Biochemist: The target is the SOS operon TUM protein of Escherichia phage 186: MDRELNEHVMIERVEMIARLTAEGTCQERDREIALNLIAEIARGNLMKNNNFSVVFSAPPVGETFAKEGKVKVNITLDKDQKIGQPVIDAFQCELTKRIQSVFPSTRVTVKKGSMTGVELMGFDKDSDREALDSILQEVWEDESWR

The starting antibody Fv, numbered sequentially along each chain, is: VH: QVQLQESGPGLVKPSETLSLTCTVSGFSVSGKRLHWVRQAPGKGLEWLGVIYTYYFAFYNTPFTSRLTISVDTSKNQFSLKLSSVTAADTAVYYCARNGHSYFDHWGQGTLVTVSS VL: EIVLTQSPDFQSVTPKEKVTITCRASQSVSKRLHWYQQKPDQSPKLLIKHASERVSGIPSRFSGSGSGTDFTLTINSLEAEDAATYYCQQHYFGATTFGQGTKLEIK

The predicted pose of the binder on its target:
């Protein structure tokens, strides 16, 4: 097996897992699974006596999202609504899936705050705002994810 | 057919808790979105809150600290508790079911008066 | 946060005339705007859903129009039984808002 090809494949797998985890994970468990996969890939290389220098050039997560993720959907749920964190996490996960199916680079956050609100950032076209509004309404009223 | 019926005390003293029950027939409370709406005498309609499947509730902002909506699937009922009431809480209270984003069925309403 | 503002608050109308009631939303609600009729001592009754869809059993003299922020309920030939208070309503992101109401009287 070509050692250089194996090292390239390992770097691509690590990059893909890290990128997808940073952009697409909806649950803390998913992040844990991703970290374990990265650790297994790394242990595999150490056990093969790897004398290679891996240069993983990925921008910091915040900088990547600042440049490509200038389109954002920020949801604040009124902290006085007594909504459980598991419900909030499920909502963020489902909303992220549905929004990213139409706007793949969109960063979605759901948090508790002083009042319920929706902030759409980087969406200049009225048709895009209407599509997002429809997705938000459908996810909120769809009880299958709760 | 589909029916909703409010019940509870017509008179509540200030600072006490207003408790109402909506009894439902023609459908199961599980799997439906169920609302409370009130109307002060001579005033407009005011939405209070909703309860979803799995008993997740969402309240109108002024009521988040005082209002609890809950469901009892064994009795096919859902209920409202509004704590620390004042005369401003005097109103006709309606329970309602939404189909999508509109209210397709309403109870007949029950008047609750908050008075000493 | 979406505020619905109806106009007028009150209108006295001669039978058989056309009546127009408006509802303005503080931000776009697309077509998710609904109209109710409430007669004295009665529960509200759904007339129009999704801005323009008349509910089964509602007389054809009732019609609705609009999208976005500006909506209209029209009664083309007012009848005596149409004396009531009319409300617009929207539902967005779990929260429901009603307009303040428009009271119609005959004569």
């Amino acid at each position: 097996m070509d050692r250089e090809l194996n090292e390239h494949v390992m770097i691509e797998r690590v990059e893909m897992i890290a990128r997808l985890t940073a952009e697409g994970t909806c649950q803390e468990r998913d992040r844990e699974i991703a970290l374990n996969l990265i650790a297994e890939i790394a242990r595999g290389n150490l056990m093969k006596n790897n004398n290679f220098s891996v240069v993983f050039s990925a921008p910091p997560v915040g900088e990547t999202f600042a440049k490509e993720g200038k389109v954002k959907v920020n949801i604040t749920l009124d902290k006085d609504q007594k909504i459980g964190q598991p419900v909030i996490d499920a909502f963020q996960c489902e909303l992220t899936k549905r929004i990213q199916s139409v706007f793949p680079s969109t960063r979605v956050t759901v948090k508790k705050g002083s009042m319920t609100g929706v902030e759409l950032m980087g969406f200049d076209k009225d048709s895009d705002r209407e599509a997002l509004d429809s997705i938000l309404q459908e996810v909120w009223e769809d009880e299958s994810w709760r | 057919q589909v029916q909703l019926q409010e019940s509870g005390p017509g008179l509540v003293k200030p600072s006490e808790t207003l408790s109402l029950t909506c009894t439902v027939s023609g459908f199961s409370v599980s799997g439906k979105r169920l609302h409370w709406v009130r109307q002060a005498p001579g005033k407009g309609l005011e939405w209070l809150g909703v309860i979803y499947t799995y008993y997740f509730a969402f309240y109108n902002t002024p009521f988040t600290s005082r209002l609890t909506i809950s469901v009892d699937t064994s009795k096919n009922q859902f209920s409202l508790k509004l704590s620390s009431v004042t005369a401003a809480d005097t109103a006709v209270y309606y329970c309602a079911r939404n189909g999508h984003s509109y209210f397709d069925h309403w109870g007949q309403g029950t008047l609750v008066t908050v008075s000493s | 946060e979406i505020v619905l503002t109806q106009s007028p608050d009150f209108q006295s109308v001669t039978p058989k005339e056309k009546v127009t009631i408006t509802c303005r939303a503080s931000q776009s609600v697309s077509k998710r705007l609904h109209w109710y009729q409430q007669k004295p001592d009665q529960s509200p009754k759904l007339l129009i859903k999704h801005a323009s869809e008349r509910v089964s059993g509602i007389p054809s003299r009732f019609s609705g129009s609009g999208s976005g922020t500006d909506f209209t309920l029209t009664i083309n030939s007012l009848e005596a039984e149409d004396a009531a208070t009319y409300y617009c309503q929207q539902h967005y992101f779990g929260a429901t808002t009603f307009g303040q109401g428009t009271k119609l009287e005959i004569k």

Structural biologist: All the structures and binding changes we discuss are computed predictions, not laboratory measurements.

Biochemist: Is the variant with light-chain Tyr92 to Ser and Phe93 to Leu predicted to bind more strongly?

Structural biologist: No, it is predicted to bind more weakly. Neither it nor the starting design can be placed reliably on the target, so contacts cannot explain why. The starting design remains our baseline.

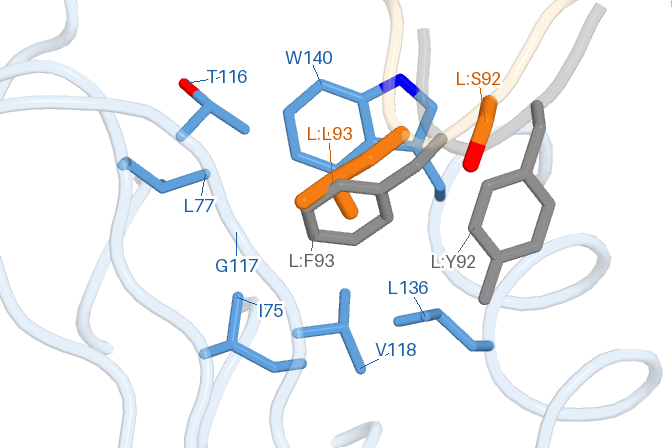
Light-chain Tyr92 to Ser and Phe93 to Leu, with old side chains gray, new ones orange, and target residues including Val118, Leu136 and Trp140 blue. In every panel, a dashed line is a polar contact in that particular model; the text follows the consensus of the predictions, so the two can differ.

Biochemist: Explain what heavy-chain Phe56 to Arg and Ala57 to Leu do to binding.

Structural biologist: They enhance predicted binding, and both enter the baseline. A credible pose emerges, with Arg56 in CDR-H2 lying against target Val87 and Trp145 and hydrogen-bonding to the backbone of Trp140. Leu57 only grazes target Gln81, though this round cannot separate the two mutations.

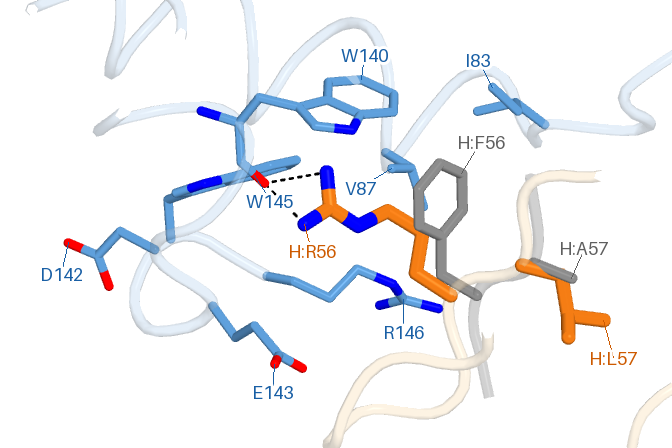
Heavy-chain Phe56 to Arg and Ala57 to Leu, with target Val87, Trp140 and Trp145.

Biochemist: Does heavy-chain Arg56 to Leu strengthen binding?

Structural biologist: No, predicted binding gets much weaker, so Arg stays. With arginine's packing and hydrogen bond gone, the antibody has no dependable pose. I infer that the site favors a side chain with more reach than leucine, perhaps also a hydrogen-bond donor.

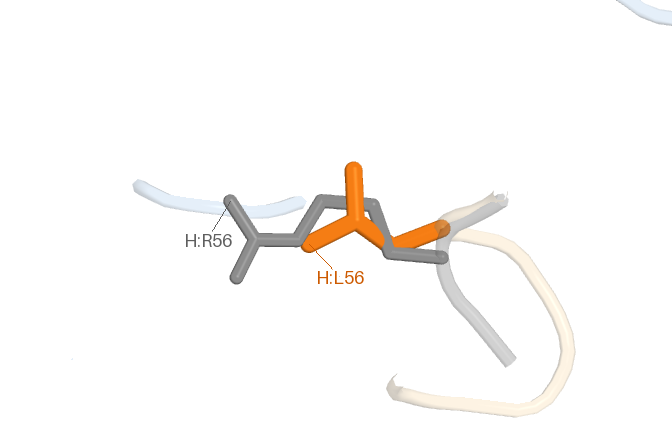
Heavy-chain Arg56 to Leu, with the old binder laid onto the new pose and no target residue near enough to draw.

Biochemist: Does heavy-chain Tyr55 to Asp impair binding?

Structural biologist: No, it improves modelled binding and is kept. The tyrosine has no consistent partner, whereas Asp55 forms a salt bridge with target Arg146 and a backbone-to-backbone hydrogen bond with Gly84. A small acid plausibly suits that nearby positive charge. Heavy-chain Leu57 also gains a backbone bond to target Lys82, while heavy-chain Thr53 loses its bonds to target Glu143.

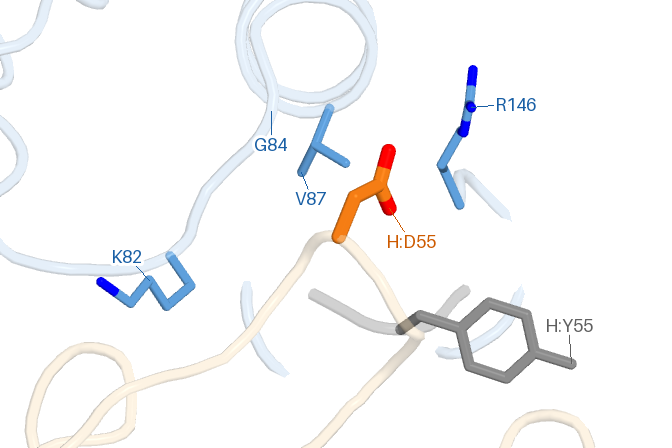
Heavy-chain Tyr55 to Asp, with target Lys82, Gly84 and Arg146 and the old binder laid onto the new pose.

Biochemist: Would heavy-chain Arg56 to Trp with light-chain Ala95 to Tyr be a step backward?

Structural biologist: No, a predicted step forward, and both carry over. Trp56 keeps arginine's contacts with target Val87 and Trp145 and adds packing against Leu77, Ile83, Ile88 and Trp140, a hydrophobic patch that should suit a broad ring. In CDR-L3, Tyr95 hydrogen-bonds to target Asp78 and Gln81, where alanine makes no lasting contact. Heavy-chain Asp55 loses its salt bridge. Neither mutation can take sole credit here.

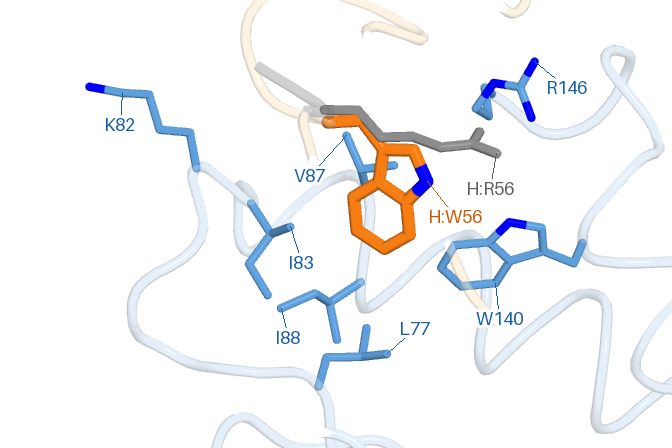
Heavy-chain Arg56 to Trp, with target Leu77, Ile83, Val87 and Trp140 and the old binder laid onto the new pose.

Biochemist: Suppose heavy-chain Leu57 to Ala were present. Would this become a poorer binder?

Structural biologist: No, it is expected to be about as good as before. Either residue rests against target Lys82 and pairs with its backbone, which apparently needs no large side chain. The baseline keeps Leu.

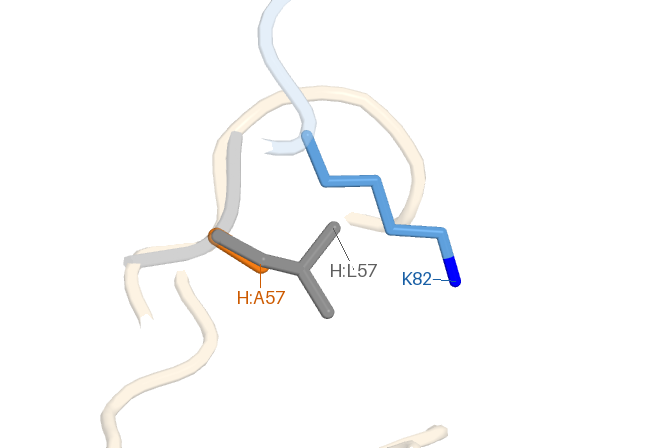
Heavy-chain Leu57 to Ala, beside target Lys82.

Biochemist: Is light-chain Tyr92 to Ser, on its own, predicted to give stronger binding?

Structural biologist: Yes, the prediction is stronger, and Ser92 joins the baseline. Tyrosine contacts target Val118 and hydrogen-bonds to Asp133, while serine merely brushes Gln137, so local contacts don't explain the gain. Removing bulk may let the interface resettle: heavy-chain Trp56 now reaches target Phe91, although several polar contacts elsewhere disappear.

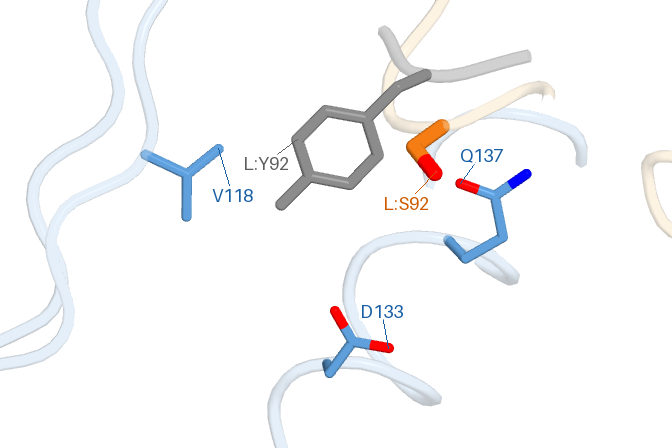
Light-chain Tyr92 to Ser, with target Val118, Asp133 and Gln137.

Biochemist: What does light-chain Tyr95 to His do to binding?

Structural biologist: It leaves computed binding essentially unchanged, and Tyr stays. In the baseline, tyrosine hydrogen-bonds to target Gln81 and Thr116, while histidine finds no regular partner. Those bonds may matter little, or new contacts, such as heavy-chain Phe58 against target Gln81, may compensate.

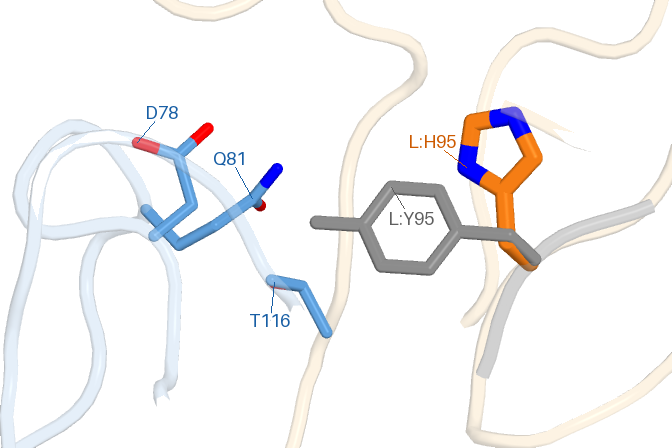
Light-chain Tyr95 to His, with target Asp78, Gln81 and Thr116.

Biochemist: Does light-chain Phe93 to Ile strengthen binding?

Structural biologist: No, predicted binding gets weaker, so Phe remains. Its ring lies against target Val118, Leu136, Gln137 and Trp140, and its backbone bonds to Gln137. Isoleucine keeps Leu136 and Trp140 and adds Thr116, but loses the rest. A flat aromatic ring probably covers this surface better than a shorter, branched side chain.

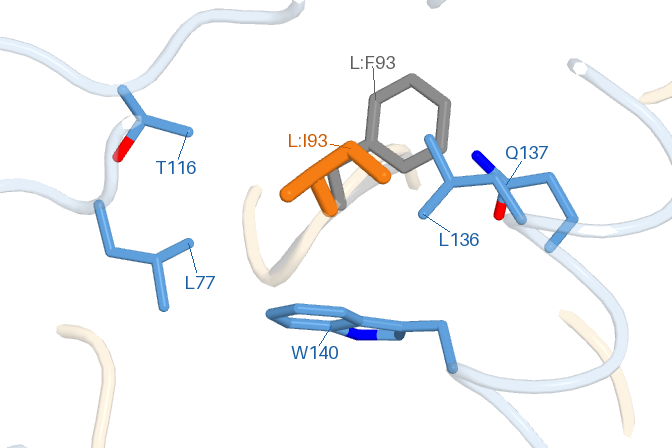
Light-chain Phe93 to Ile, with target Thr116, Leu136, Gln137 and Trp140 and the old binder laid onto the new pose.

Biochemist: Does heavy-chain Phe58 to Tyr impair binding?

Structural biologist: Yes, modelled binding is severely impaired, and the baseline stands. Phe58, in CDR-H2, sits against target Ile83 and Trp140. Tyrosine keeps both and adds Gln81, but heavy-chain Trp56 loses target Leu77 and a hydrogen bond to the Trp140 backbone. The added hydroxyl may disturb a close fit shared by the two binder rings.

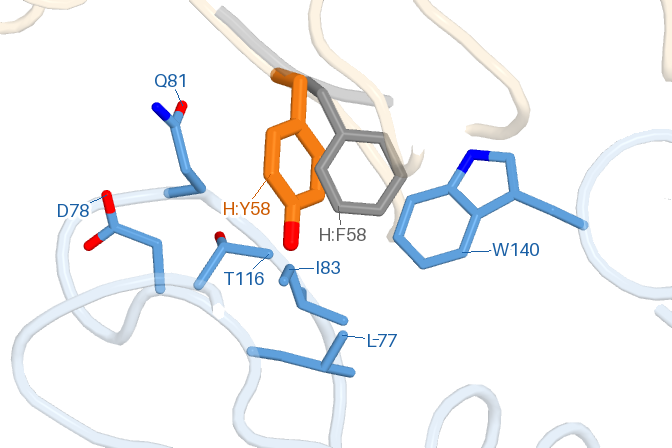
Heavy-chain Phe58 to Tyr, with target Leu77, Gln81, Ile83 and Trp140.

Biochemist: Would heavy-chain Phe58 to Ser be a step backward?

Structural biologist: Yes, predicted binding worsens greatly, and Phe is retained. Serine hydrogen-bonds to target Gln81 but gives up Ile83 and Trp140, and the pose shifts. Taken with the tyrosine result, this suggests a site that prefers a sizeable, wholly nonpolar side chain.

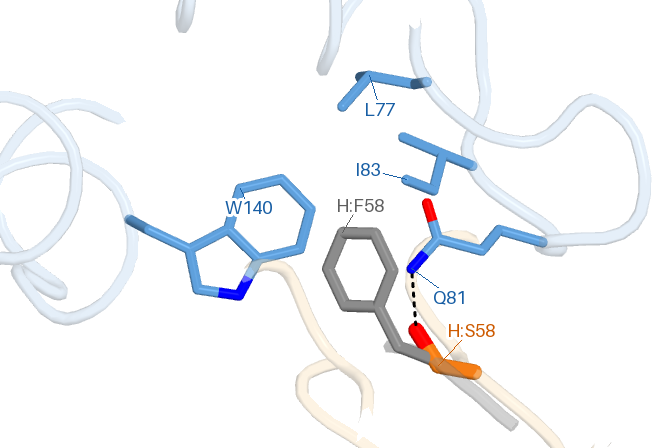
Heavy-chain Phe58 to Ser, with target Gln81, Ile83 and Trp140.

Biochemist: Suppose heavy-chain Gly31 to Lys were present. Would the antibody bind more poorly?

Structural biologist: Yes, it is predicted to be a poorer binder, so Gly stays. Both versions of this CDR-H1 residue only skim target Glu143, and lysine gains no salt bridge. Heavy-chain Asn98 loses its hydrogen bond to target Glu141, which might contribute, but the contacts at the mutation itself offer no explanation.

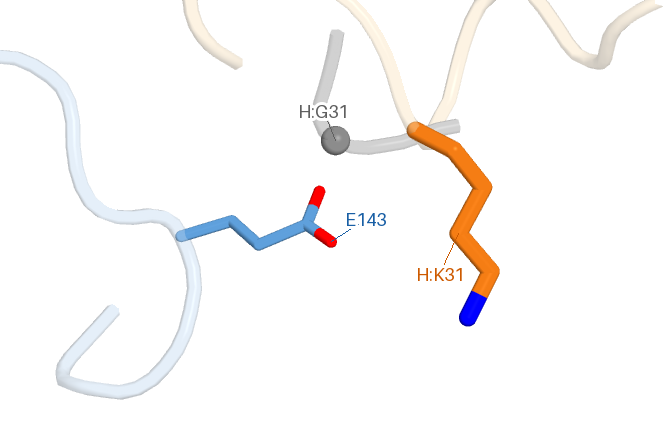
Heavy-chain Gly31 to Lys, beside target Glu143.

Biochemist: Is the light-chain Ser30 to Asn variant predicted to bind more strongly?

Structural biologist: No, the prediction is comparable, and the baseline keeps Ser. This CDR-L1 serine just reaches target Glu130 and Asp133, whereas asparagine hydrogen-bonds to Asp133 and Ser134. The new bonds may simply replace bonds to water, for little net gain.

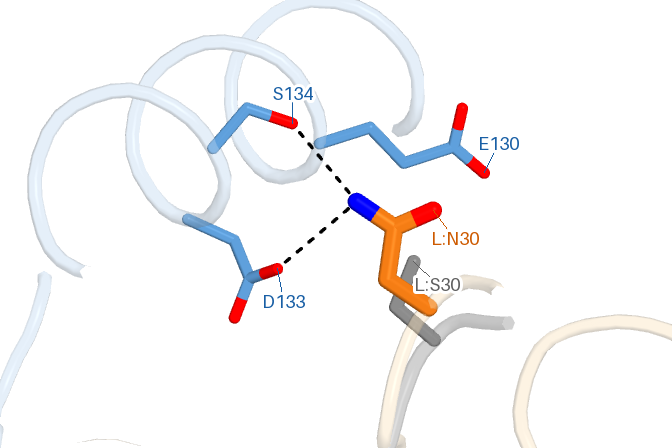
Light-chain Ser30 to Asn, with target Glu130, Asp133 and Ser134.

Biochemist: Explain what heavy-chain Trp56 to Phe does to binding.

Structural biologist: It impairs predicted binding, so Trp remains. Phenylalanine still meets target Ile83, Val87, Trp140, Trp145 and Arg146, but misses Leu77 and Phe91. It also lacks the ring NH to donate a hydrogen bond to the Trp140 backbone. Tryptophan's reach and its donor probably both help.

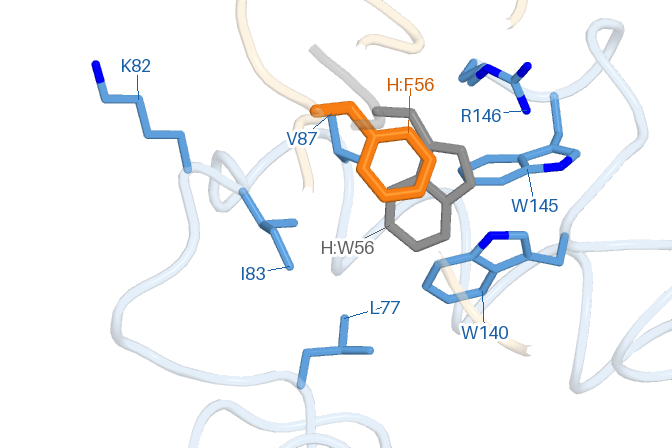
Heavy-chain Trp56 to Phe, with target Leu77, Ile83, Val87, Trp140 and Trp145.

Biochemist: Do light-chain Phe93 to Tyr and Tyr95 to Thr strengthen binding?

Structural biologist: No, computed binding stays about the same, and neither is adopted. Tyr93 preserves phenylalanine's contacts with target Val118, Leu136 and Trp140 and adds a hydrogen bond to Asp133. Thr95 loses the bonds to target Gln81 and Thr116. Both mutations may be tolerated, or their effects may cancel.

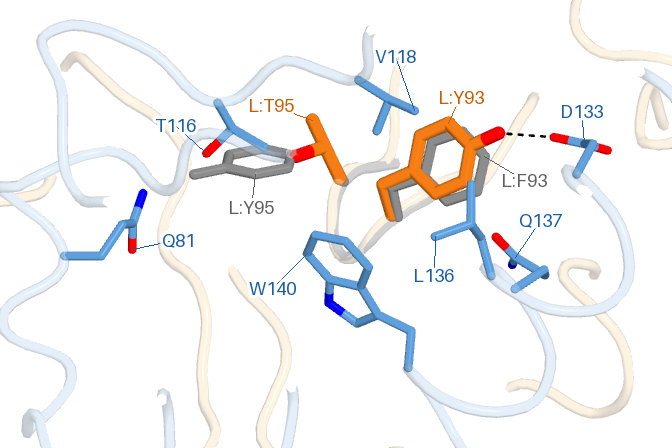
Light-chain Phe93 to Tyr and Tyr95 to Thr, with target Gln81, Thr116, Asp133 and Trp140.

Biochemist: Do heavy-chain Gly31 to Lys and Asn98 to Met together impair binding?

Structural biologist: Yes, predicted binding is impaired, and the baseline holds. Lys31, like glycine, scarcely meets target Glu143. In CDR-H3, Met98 trades asparagine's hydrogen bond to target Glu141 for a glancing contact. Since Lys31 is unfavorable alone, methionine's share is unclear.

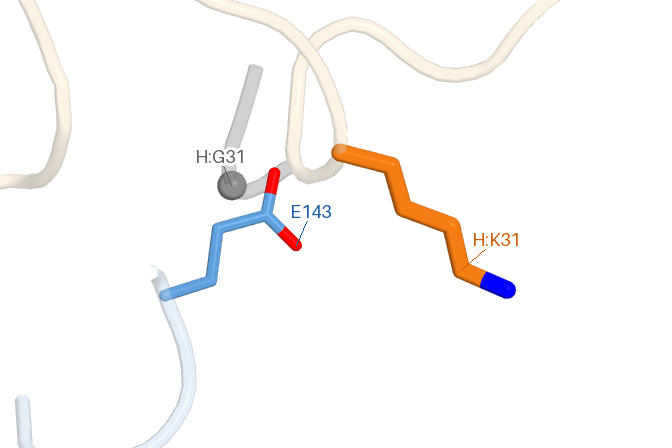
Heavy-chain Gly31 to Lys, with target Glu143 and the old binder laid onto the new pose.

Biochemist: Which design comes out best overall?

Structural biologist: The one carrying heavy-chain Tyr55 to Asp, Phe56 to Trp and Ala57 to Leu, with light-chain Tyr92 to Ser and Ala95 to Tyr. It is predicted to bind far better than the start, with moderate confidence in its interface.

Its sequence is: VH: QVQLQESGPGLVKPSETLSLTCTVSGFSVSGKRLHWVRQAPGKGLEWLGVIYTYDWLFYNTPFTSRLTISVDTSKNQFSLKLSSVTAADTAVYYCARNGHSYFDHWGQGTLVTVSS VL: EIVLTQSPDFQSVTPKEKVTITCRASQSVSKRLHWYQQKPDQSPKLLIKHASERVSGIPSRFSGSGSGTDFTLTINSLEAEDAATYYCQQHSFGYTTFGQGTKLEIK

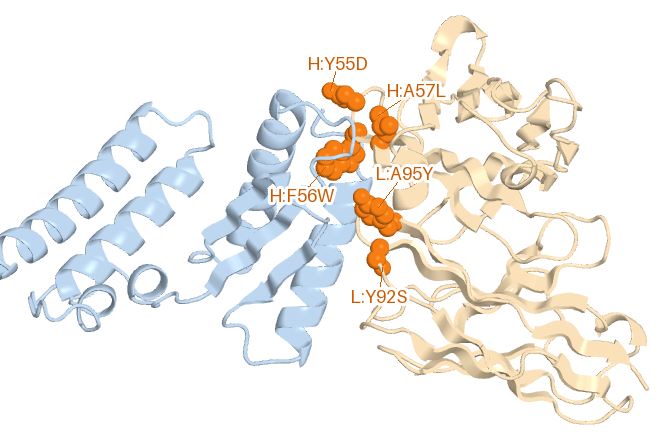
The whole final complex, with the target pale blue, the binder pale orange and side chains that differ from the start as orange spheres.

Biochemist: So what does this target want from a binder?

Structural biologist: The predictions favor three aromatic side chains on the hydrophobic surface around target Trp140. Heavy-chain Trp56 reaches target Leu77 and Phe91 while donating a hydrogen bond, and heavy-chain Phe58 covers target Ile83. Light-chain Phe93, where tyrosine may also serve, spans target Val118 and Leu136.

Beside those rings, they favor the smaller, polar heavy-chain Asp55 and light-chain Ser92 over tyrosines. The target's acids find partners too: Glu141 pairs with heavy-chain Arg33 and Asn98, and Asp133 with light-chain Arg32, though no round varies those arginines. Heavy-chain 57 and light-chain 30 and 95 appear more forgiving.

The predictions argue against leucine or phenylalanine at heavy-chain 56, isoleucine at light-chain 93 and lysine at heavy-chain 31, and strongly against tyrosine or serine at heavy-chain 58.